Mutating a minibinder against a mycobacterial DUF732 protein

The target is a DUF732 domain-containing protein from Mycobacterium.

Target sequence: MFRTLTLTSGLAVAGVCLAAPASPDHAGYLARLDRNHVSYVSQPDAVHWGASACDELRNGADVPAVVSTLKNNGGFTTRDAGAIIGAATSELCPDQHQTAMQWAYGQTAS

Starting binder sequence: SKESREKVKKILKKITELLKSPDPKSPEVRRELFRLFRELFRILDEEDDFDLYWIIAFILYEFAMNIIAED

This is the structural model for those sequences.
Amino acid sequence: MFRTLTLTSGLAVAGVCLAAPASPDHAGYLARLDRNHVSYVSQPDAVHWGASACDELRNGADVPAVVSTLKNNGGFTTRDAGAIIGAATSELCPDQHQTAMQWAYGQTAS
Amino acid sequence: SKESREKVKKILKKITELLKSPDPKSPEVRRELFRLFRELFRILDEEDDFDLYWIIAFILYEFAMNIIAED
């Protein structure tokens, strides 16, 4: 009987890294990708890459570096990478919204 | 083309000005933002040499949709 698996508090550590079930943030993010006709292999994969973009931005990567990761590792086009970054910073990591917007504003000032 | 690139830059500047305006949720600003984004994406679809502008365009677009859609 494997009911003892429910008692392991070791899962508390796993809870730190849990990928939440489809949350409203994930649904909104995917809806934005769908509106912009982004091609992705699956919804969990698209969410993974949105979260990856958020993590890179939080670690100090600039937008072009995040685009490179999405293209090289995620297999996205540049267009779809842009759409992912816009959607992710709107729905998954609003704390990075100003970082993305400041970059975009800087590009338009030149 | 150079002409298309200059037009894209002008549209992006206008979008940025509207997003920074005192009342970006007003019906007039919302209507102008939609018009500008529609024209912007039309131009970006015409040529291959706009990769950077696609990224800028989507970042601004999703921000604008947050403002407009959140009542």

All structures and outcomes here are computational predictions, not experimental measurements.

1. Q: What does I59V/E62K/F63L do in the binder's third helix? A: The modelled interaction gets much weaker, and the starting design remains the current lead. Originally, binder I59 nestles among target V63, I85, A100, M101, W103 and A104, E62 forms salt bridges with target R32 and R35, and F63 meets target H97 and M101. The candidate cannot be placed reliably. Lysine probably repels the arginines, but the mutations are not separated.

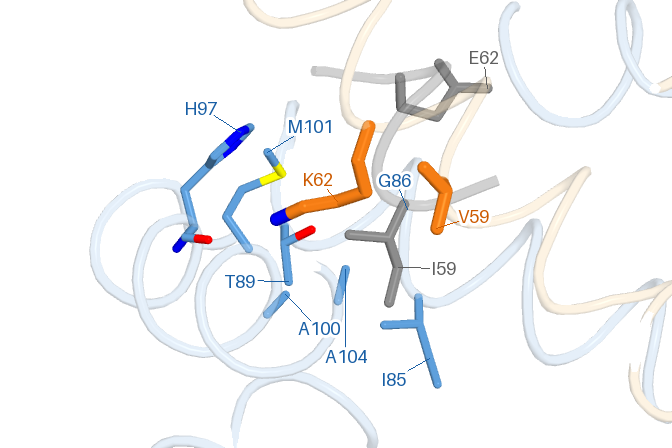
I59V/E62K overlaid on the earlier pose near target I85, G86, M101 and A104, with old side chains gray, new ones orange and target residues blue. Throughout, dashed lines are the polar contacts of just the one model drawn; a bond that most other predictions lack is treated as absent in the text.

2. Q: How does an aromatic ring fare in I56Y? A: It is disfavored by the calculation. Binder I56 lies against target W103 and Q107, whereas tyrosine meets A104 and T108. Contacts also vanish between binder K20, D51 and I59 and target Y105, T78 and V63, respectively, suggesting that the ring disturbs the wider fit.

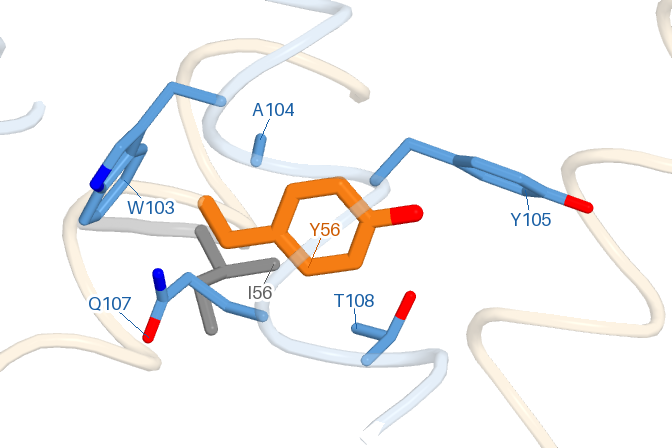
I56Y beside target W103, A104, Q107 and T108.

3. Q: What follows from D51G/I55N/E62D? A: The combination is predicted to be very harmful. Binder G51 keeps little of the contact with target T78. Binder N55 hydrogen-bonds to the T78 backbone but loses isoleucine's nonpolar contact with target V67. Binder D62 still pairs with target R32 but loses R35 and N36. Any of these losses could contribute.

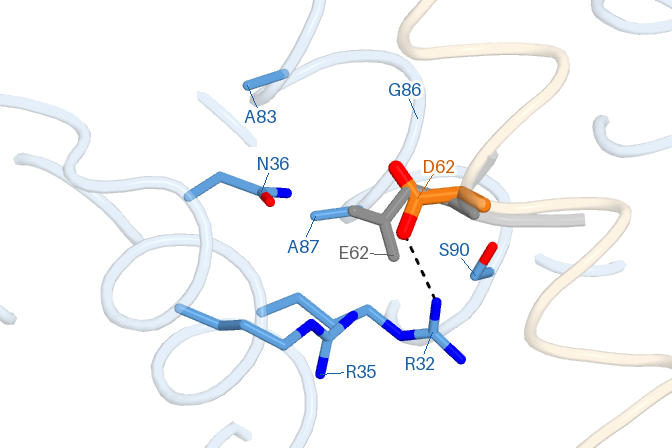
E62D near target R32, R35, N36 and G86.

4. Q: What about K20V/I55H/E62L? A: The calculation strongly disfavors it and finds no dependable binding arrangement. In the current lead, K20 touches target Y105, and I55 sits among target V67, T78, G82 and W103. Histidine may be too polar there, and leucine cannot make E62's salt bridges, though neither effect is isolated.

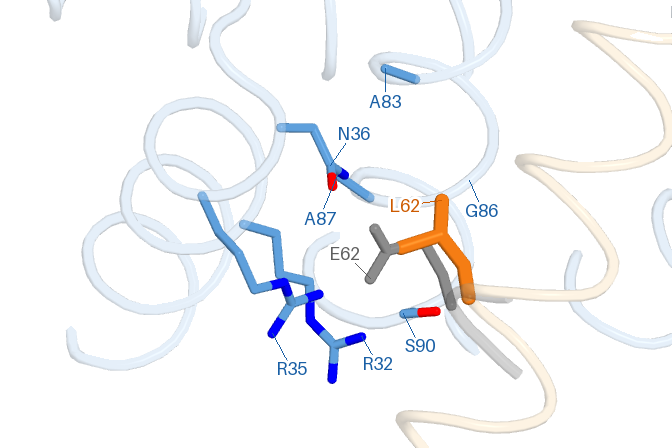
E62L overlaid on the earlier pose near target R32, R35 and N36.

5. Q: How does L60F affect the interface? A: The modelled interaction stays about the same, so the mutation is not kept. Binder L60 rests against target M101, A104 and Y105. Phenylalanine preserves these contacts and reaches target T108, so there appears to be room for a ring.

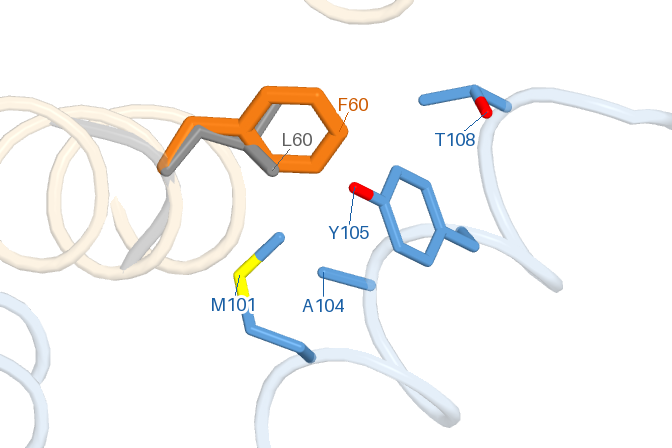
L60F beside target M101, A104, Y105 and T108.

6. Q: What does K20R do in the binder's first helix? A: It is predicted to be harmless, with no gain, and the current lead stands. Lysine and arginine are both long and positively charged, and either leans on target Y105.

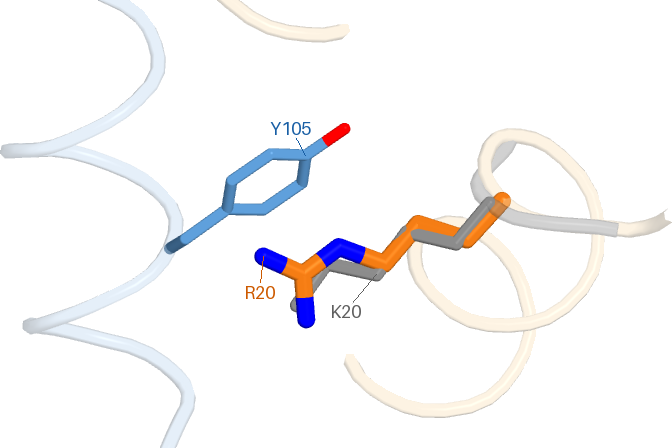
K20R beside target Y105.

7. Q: How does the smaller side chain of Y61T fare? A: The modelled interaction becomes far weaker. Binder Y61 only grazes target R35 and N36, and threonine makes no lasting contact, so direct contacts explain little. However, binder I59 loses target V63, L60 loses target M101, and E62 loses a backbone hydrogen bond with target R32. Tyrosine may help position its neighbors.

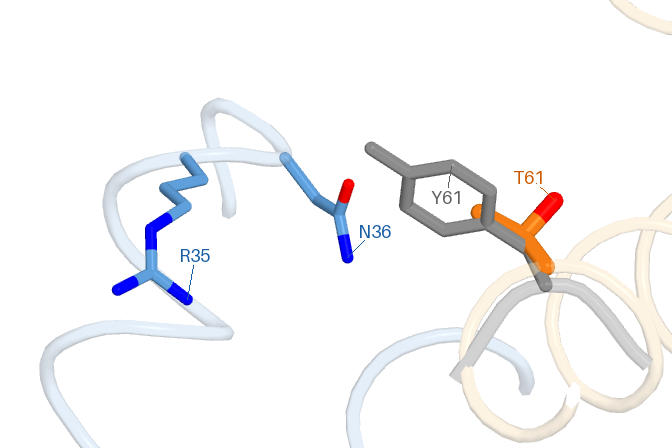
Y61T near target R35 and N36.

8. Q: What happens with N66T, near the end of the third helix? A: It is favored by the calculation, and this candidate becomes the current lead. Binder N66 hydrogen-bonds to target R32 and S90, while threonine keeps only the R32 bond. The contacts do not explain the gain.

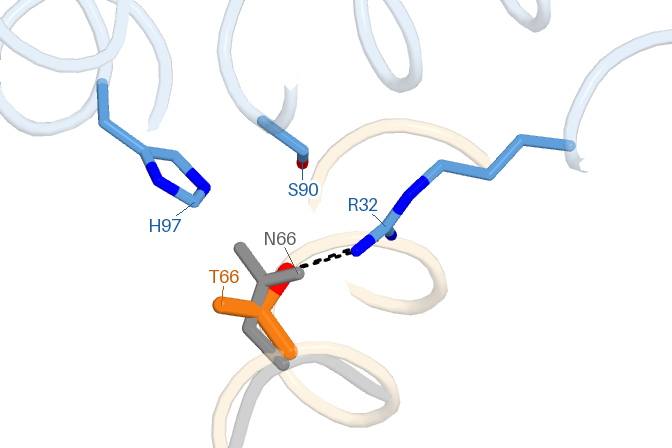
N66T near target R32, S90 and H97.

9. Q: What is the effect of K13R/Y61R/T66I? A: The set is predicted to be harmful. Binder R13 stays peripheral, R61 hydrogen-bonds to target N36, and I66 trades the bond to target R32 for contact with H97. Binder E62 loses its salt bridge to target R35 and its backbone bond with R32, while I59 loses target V63. The partial resemblance to Y61T suggests, without proving, that replacing Y61 contributes.

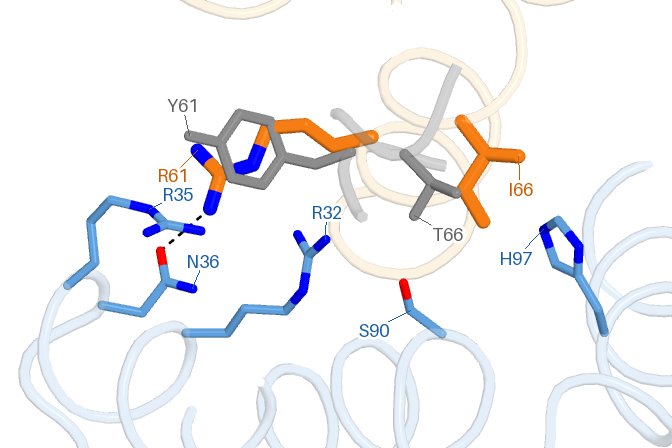
Y61R/T66I near target R32, R35, N36, S90 and H97.

10. Q: What does E62D do alone? A: The calculation disfavors it by a wide margin. Aspartate retains the charge and the contacts with target R32 and G86, but loses the R35 salt bridge and the N36 hydrogen bond. Being one methylene shorter, it apparently cannot span this polar cluster.

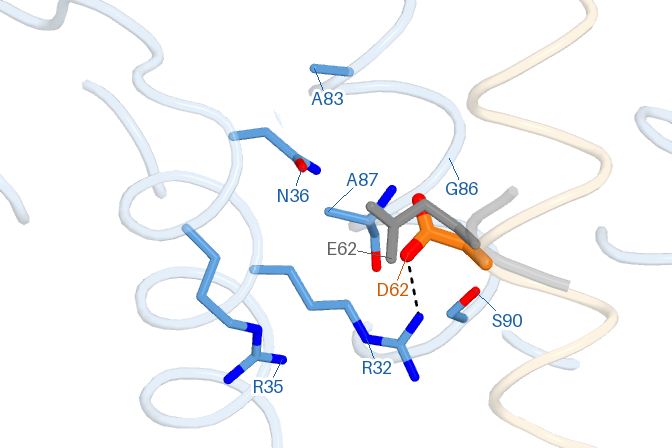
E62D beside target R32, R35, N36 and G86.

11. Q: What comes of removing a ring with F63A? A: The predicted interaction is essentially unchanged, and the current lead stays. Alanine gives up target H97 but still touches M101, suggesting that the ring contributes little overall.

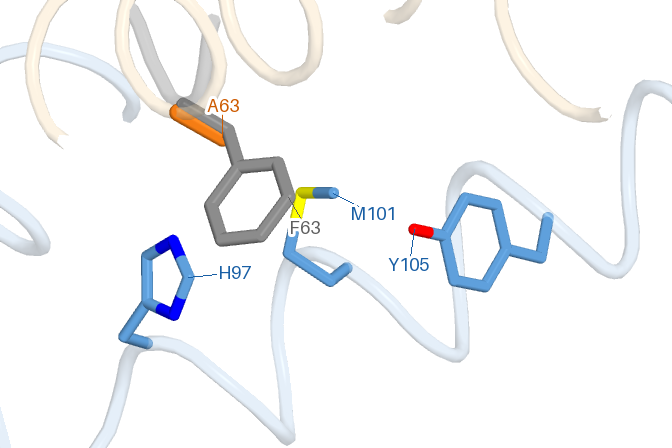
F63A near target H97, M101 and Y105.

12. Q: How does the isomer swap I56L turn out? A: The modelled interaction gets weaker. Leucine keeps target W103 and Q107 and adds A104, but binder I59 loses A104, and binder T16 loses a hydrogen bond it makes to target T108 in the current lead. Moving the side chain's branch point outward may unsettle nearby packing.

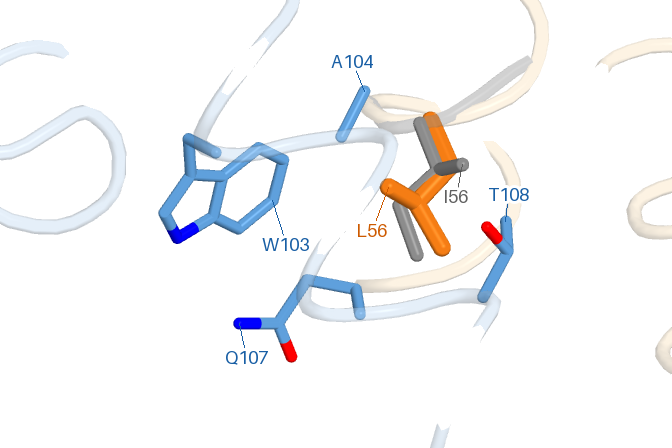
I56L beside target W103, A104, Q107 and T108.

13. Q: What do the binder mutations K2E/R35E/L52R do? A: Together they are predicted to be neutral and are not carried forward. Binder positions 2 and 35 make no persistent target contact before or after. Position 52 exchanges nonpolar contact with target W103 for a hydrogen bond to Q107, possibly an even trade.

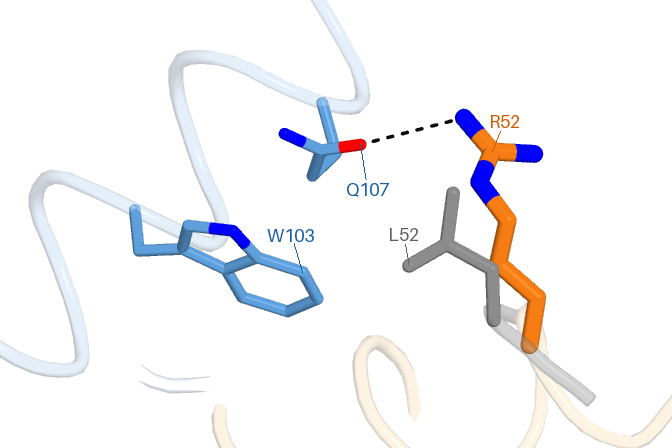
L52R near target W103 and Q107.

14. Q: How does T16A/D49G/F63A compare with the current lead? A: It is predicted to be helpful, and all three mutations are kept. Binder A16 still touches target Y105 and replaces the hydrogen bond to T108 with a packing contact. Loop position 49 has no stable target contact either way, and A63 again retains only target M101. Since F63A alone is neutral, the gain may come from the other mutations or from the combination.

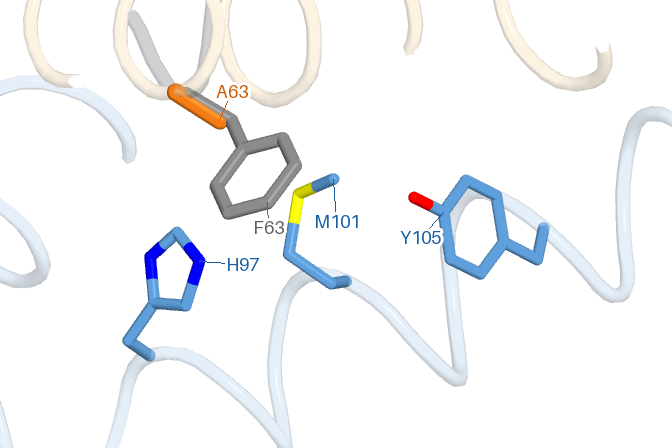
F63A beside target H97, M101 and Y105.

15. Q: What does L60F do in this background? A: The modelled interaction gets stronger, making this candidate the current lead. As before, phenylalanine adds target T108 to M101, A104 and Y105, but now binder K13 also settles against T108. The same mutation is neutral in candidate 5, so its value seems to depend on context. Perhaps the smaller A16 lets the ring fit better, though no candidate isolates that pairing.

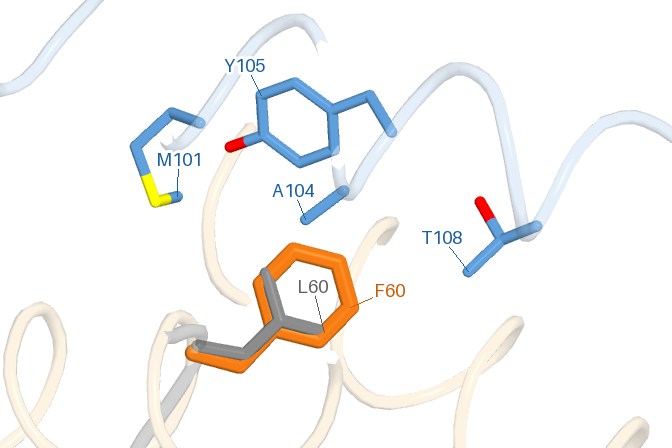
L60F near target M101, A104, Y105 and T108.

16. Q: What happens when F58M replaces a ring with a flexible chain? A: The calculation shows no clear preference, so F58 stays. Methionine covers the same target residues, N36, R79, G82 and A83. A new salt bridge from binder D51 to target K71 may offset binder I55 losing target G82 and I59 losing target M101 and A104.

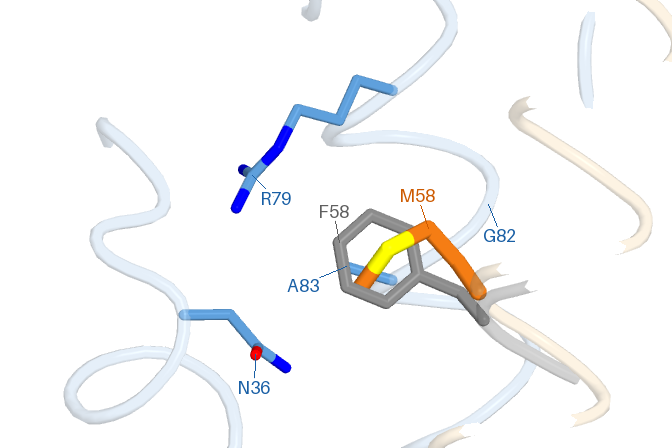
F58M beside target N36, R79, G82 and A83.

17. Q: What about removing a charge with K20Q? A: It is predicted to be harmless but no better, and is not adopted. Glutamine lies against target Y105 as lysine does, although binder K13 loses target T108. Position 20 does not appear to need a positive charge.

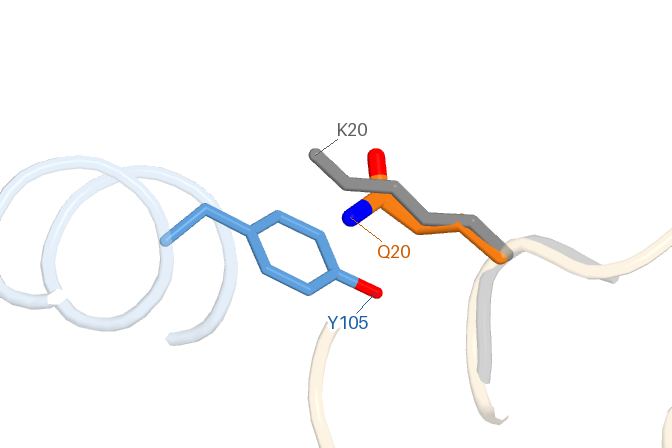
K20Q beside target Y105.

18. Q: How does K20Q/I56V/F58M fare? A: The modelled interaction holds roughly level, leaving the current lead in place. Binder Q20 and M58 retain their predecessors' partners, and I55 and I59 lose the same contacts as in candidate 16. Binder V56 keeps target W103 and Q107 and adds A104, just as the disfavored leucine does. The difference may be shape, since valine, like isoleucine, branches next to the backbone.

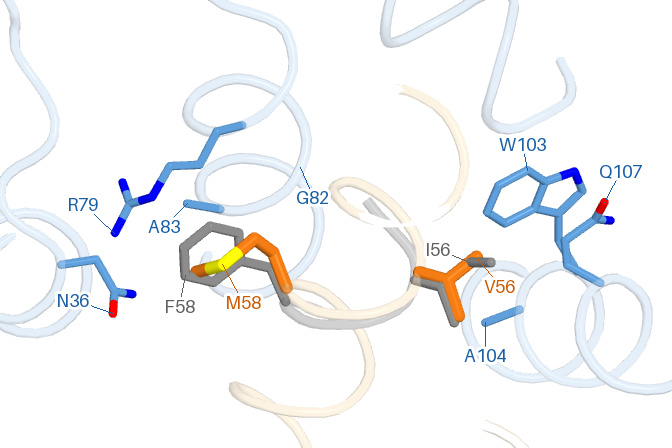
I56V/F58M near target N36, R79, G82, A83, W103, A104 and Q107.

The best design overall is candidate 15, which carries T16A/D49G/L60F/F63A/N66T and is strongly favored over the start by the calculation.

Final binder sequence: SKESREKVKKILKKIAELLKSPDPKSPEVRRELFRLFRELFRILDEEDGFDLYWIIAFIFYEAAMTIIAED

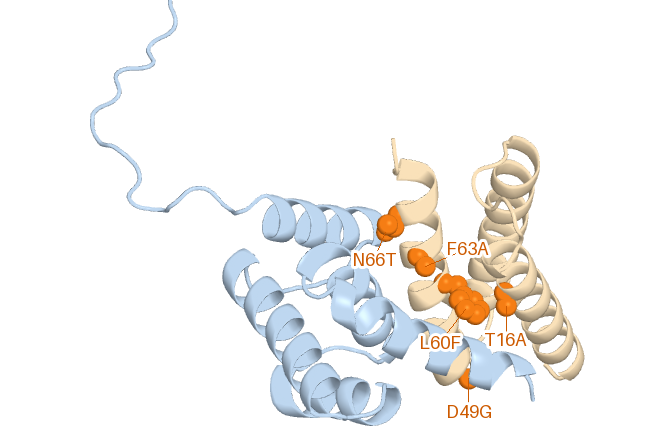
The final complex, with the target pale blue, the binder pale orange and side chains that differ from the start as orange spheres.

The predictions favor a binder whose third helix combines a nonpolar face with a glutamate at position 62, long enough to engage target R32, R35 and N36. Binder I55 and I59 cover the hydrophobic surface around target V63, V67, I85 and W103, although neither is mutated alone. Position 56 suits isoleucine or apparently valine, and position 58 accepts phenylalanine or methionine. Tyrosine is favored at 61 despite its faint contact, and threonine is preferred to asparagine at 66. Phenylalanine at 60, against target M101, A104, Y105 and T108, is predicted to help once the other retained mutations, including T16A, are present.

Binder positions 20 and 63, and probably 52, are more forgiving. The predictions argue against shortening E62, placing leucine or tyrosine at 56, or shrinking Y61 to threonine. They also disfavor the combinations that remove the negative charge at 62 or make position 55 polar.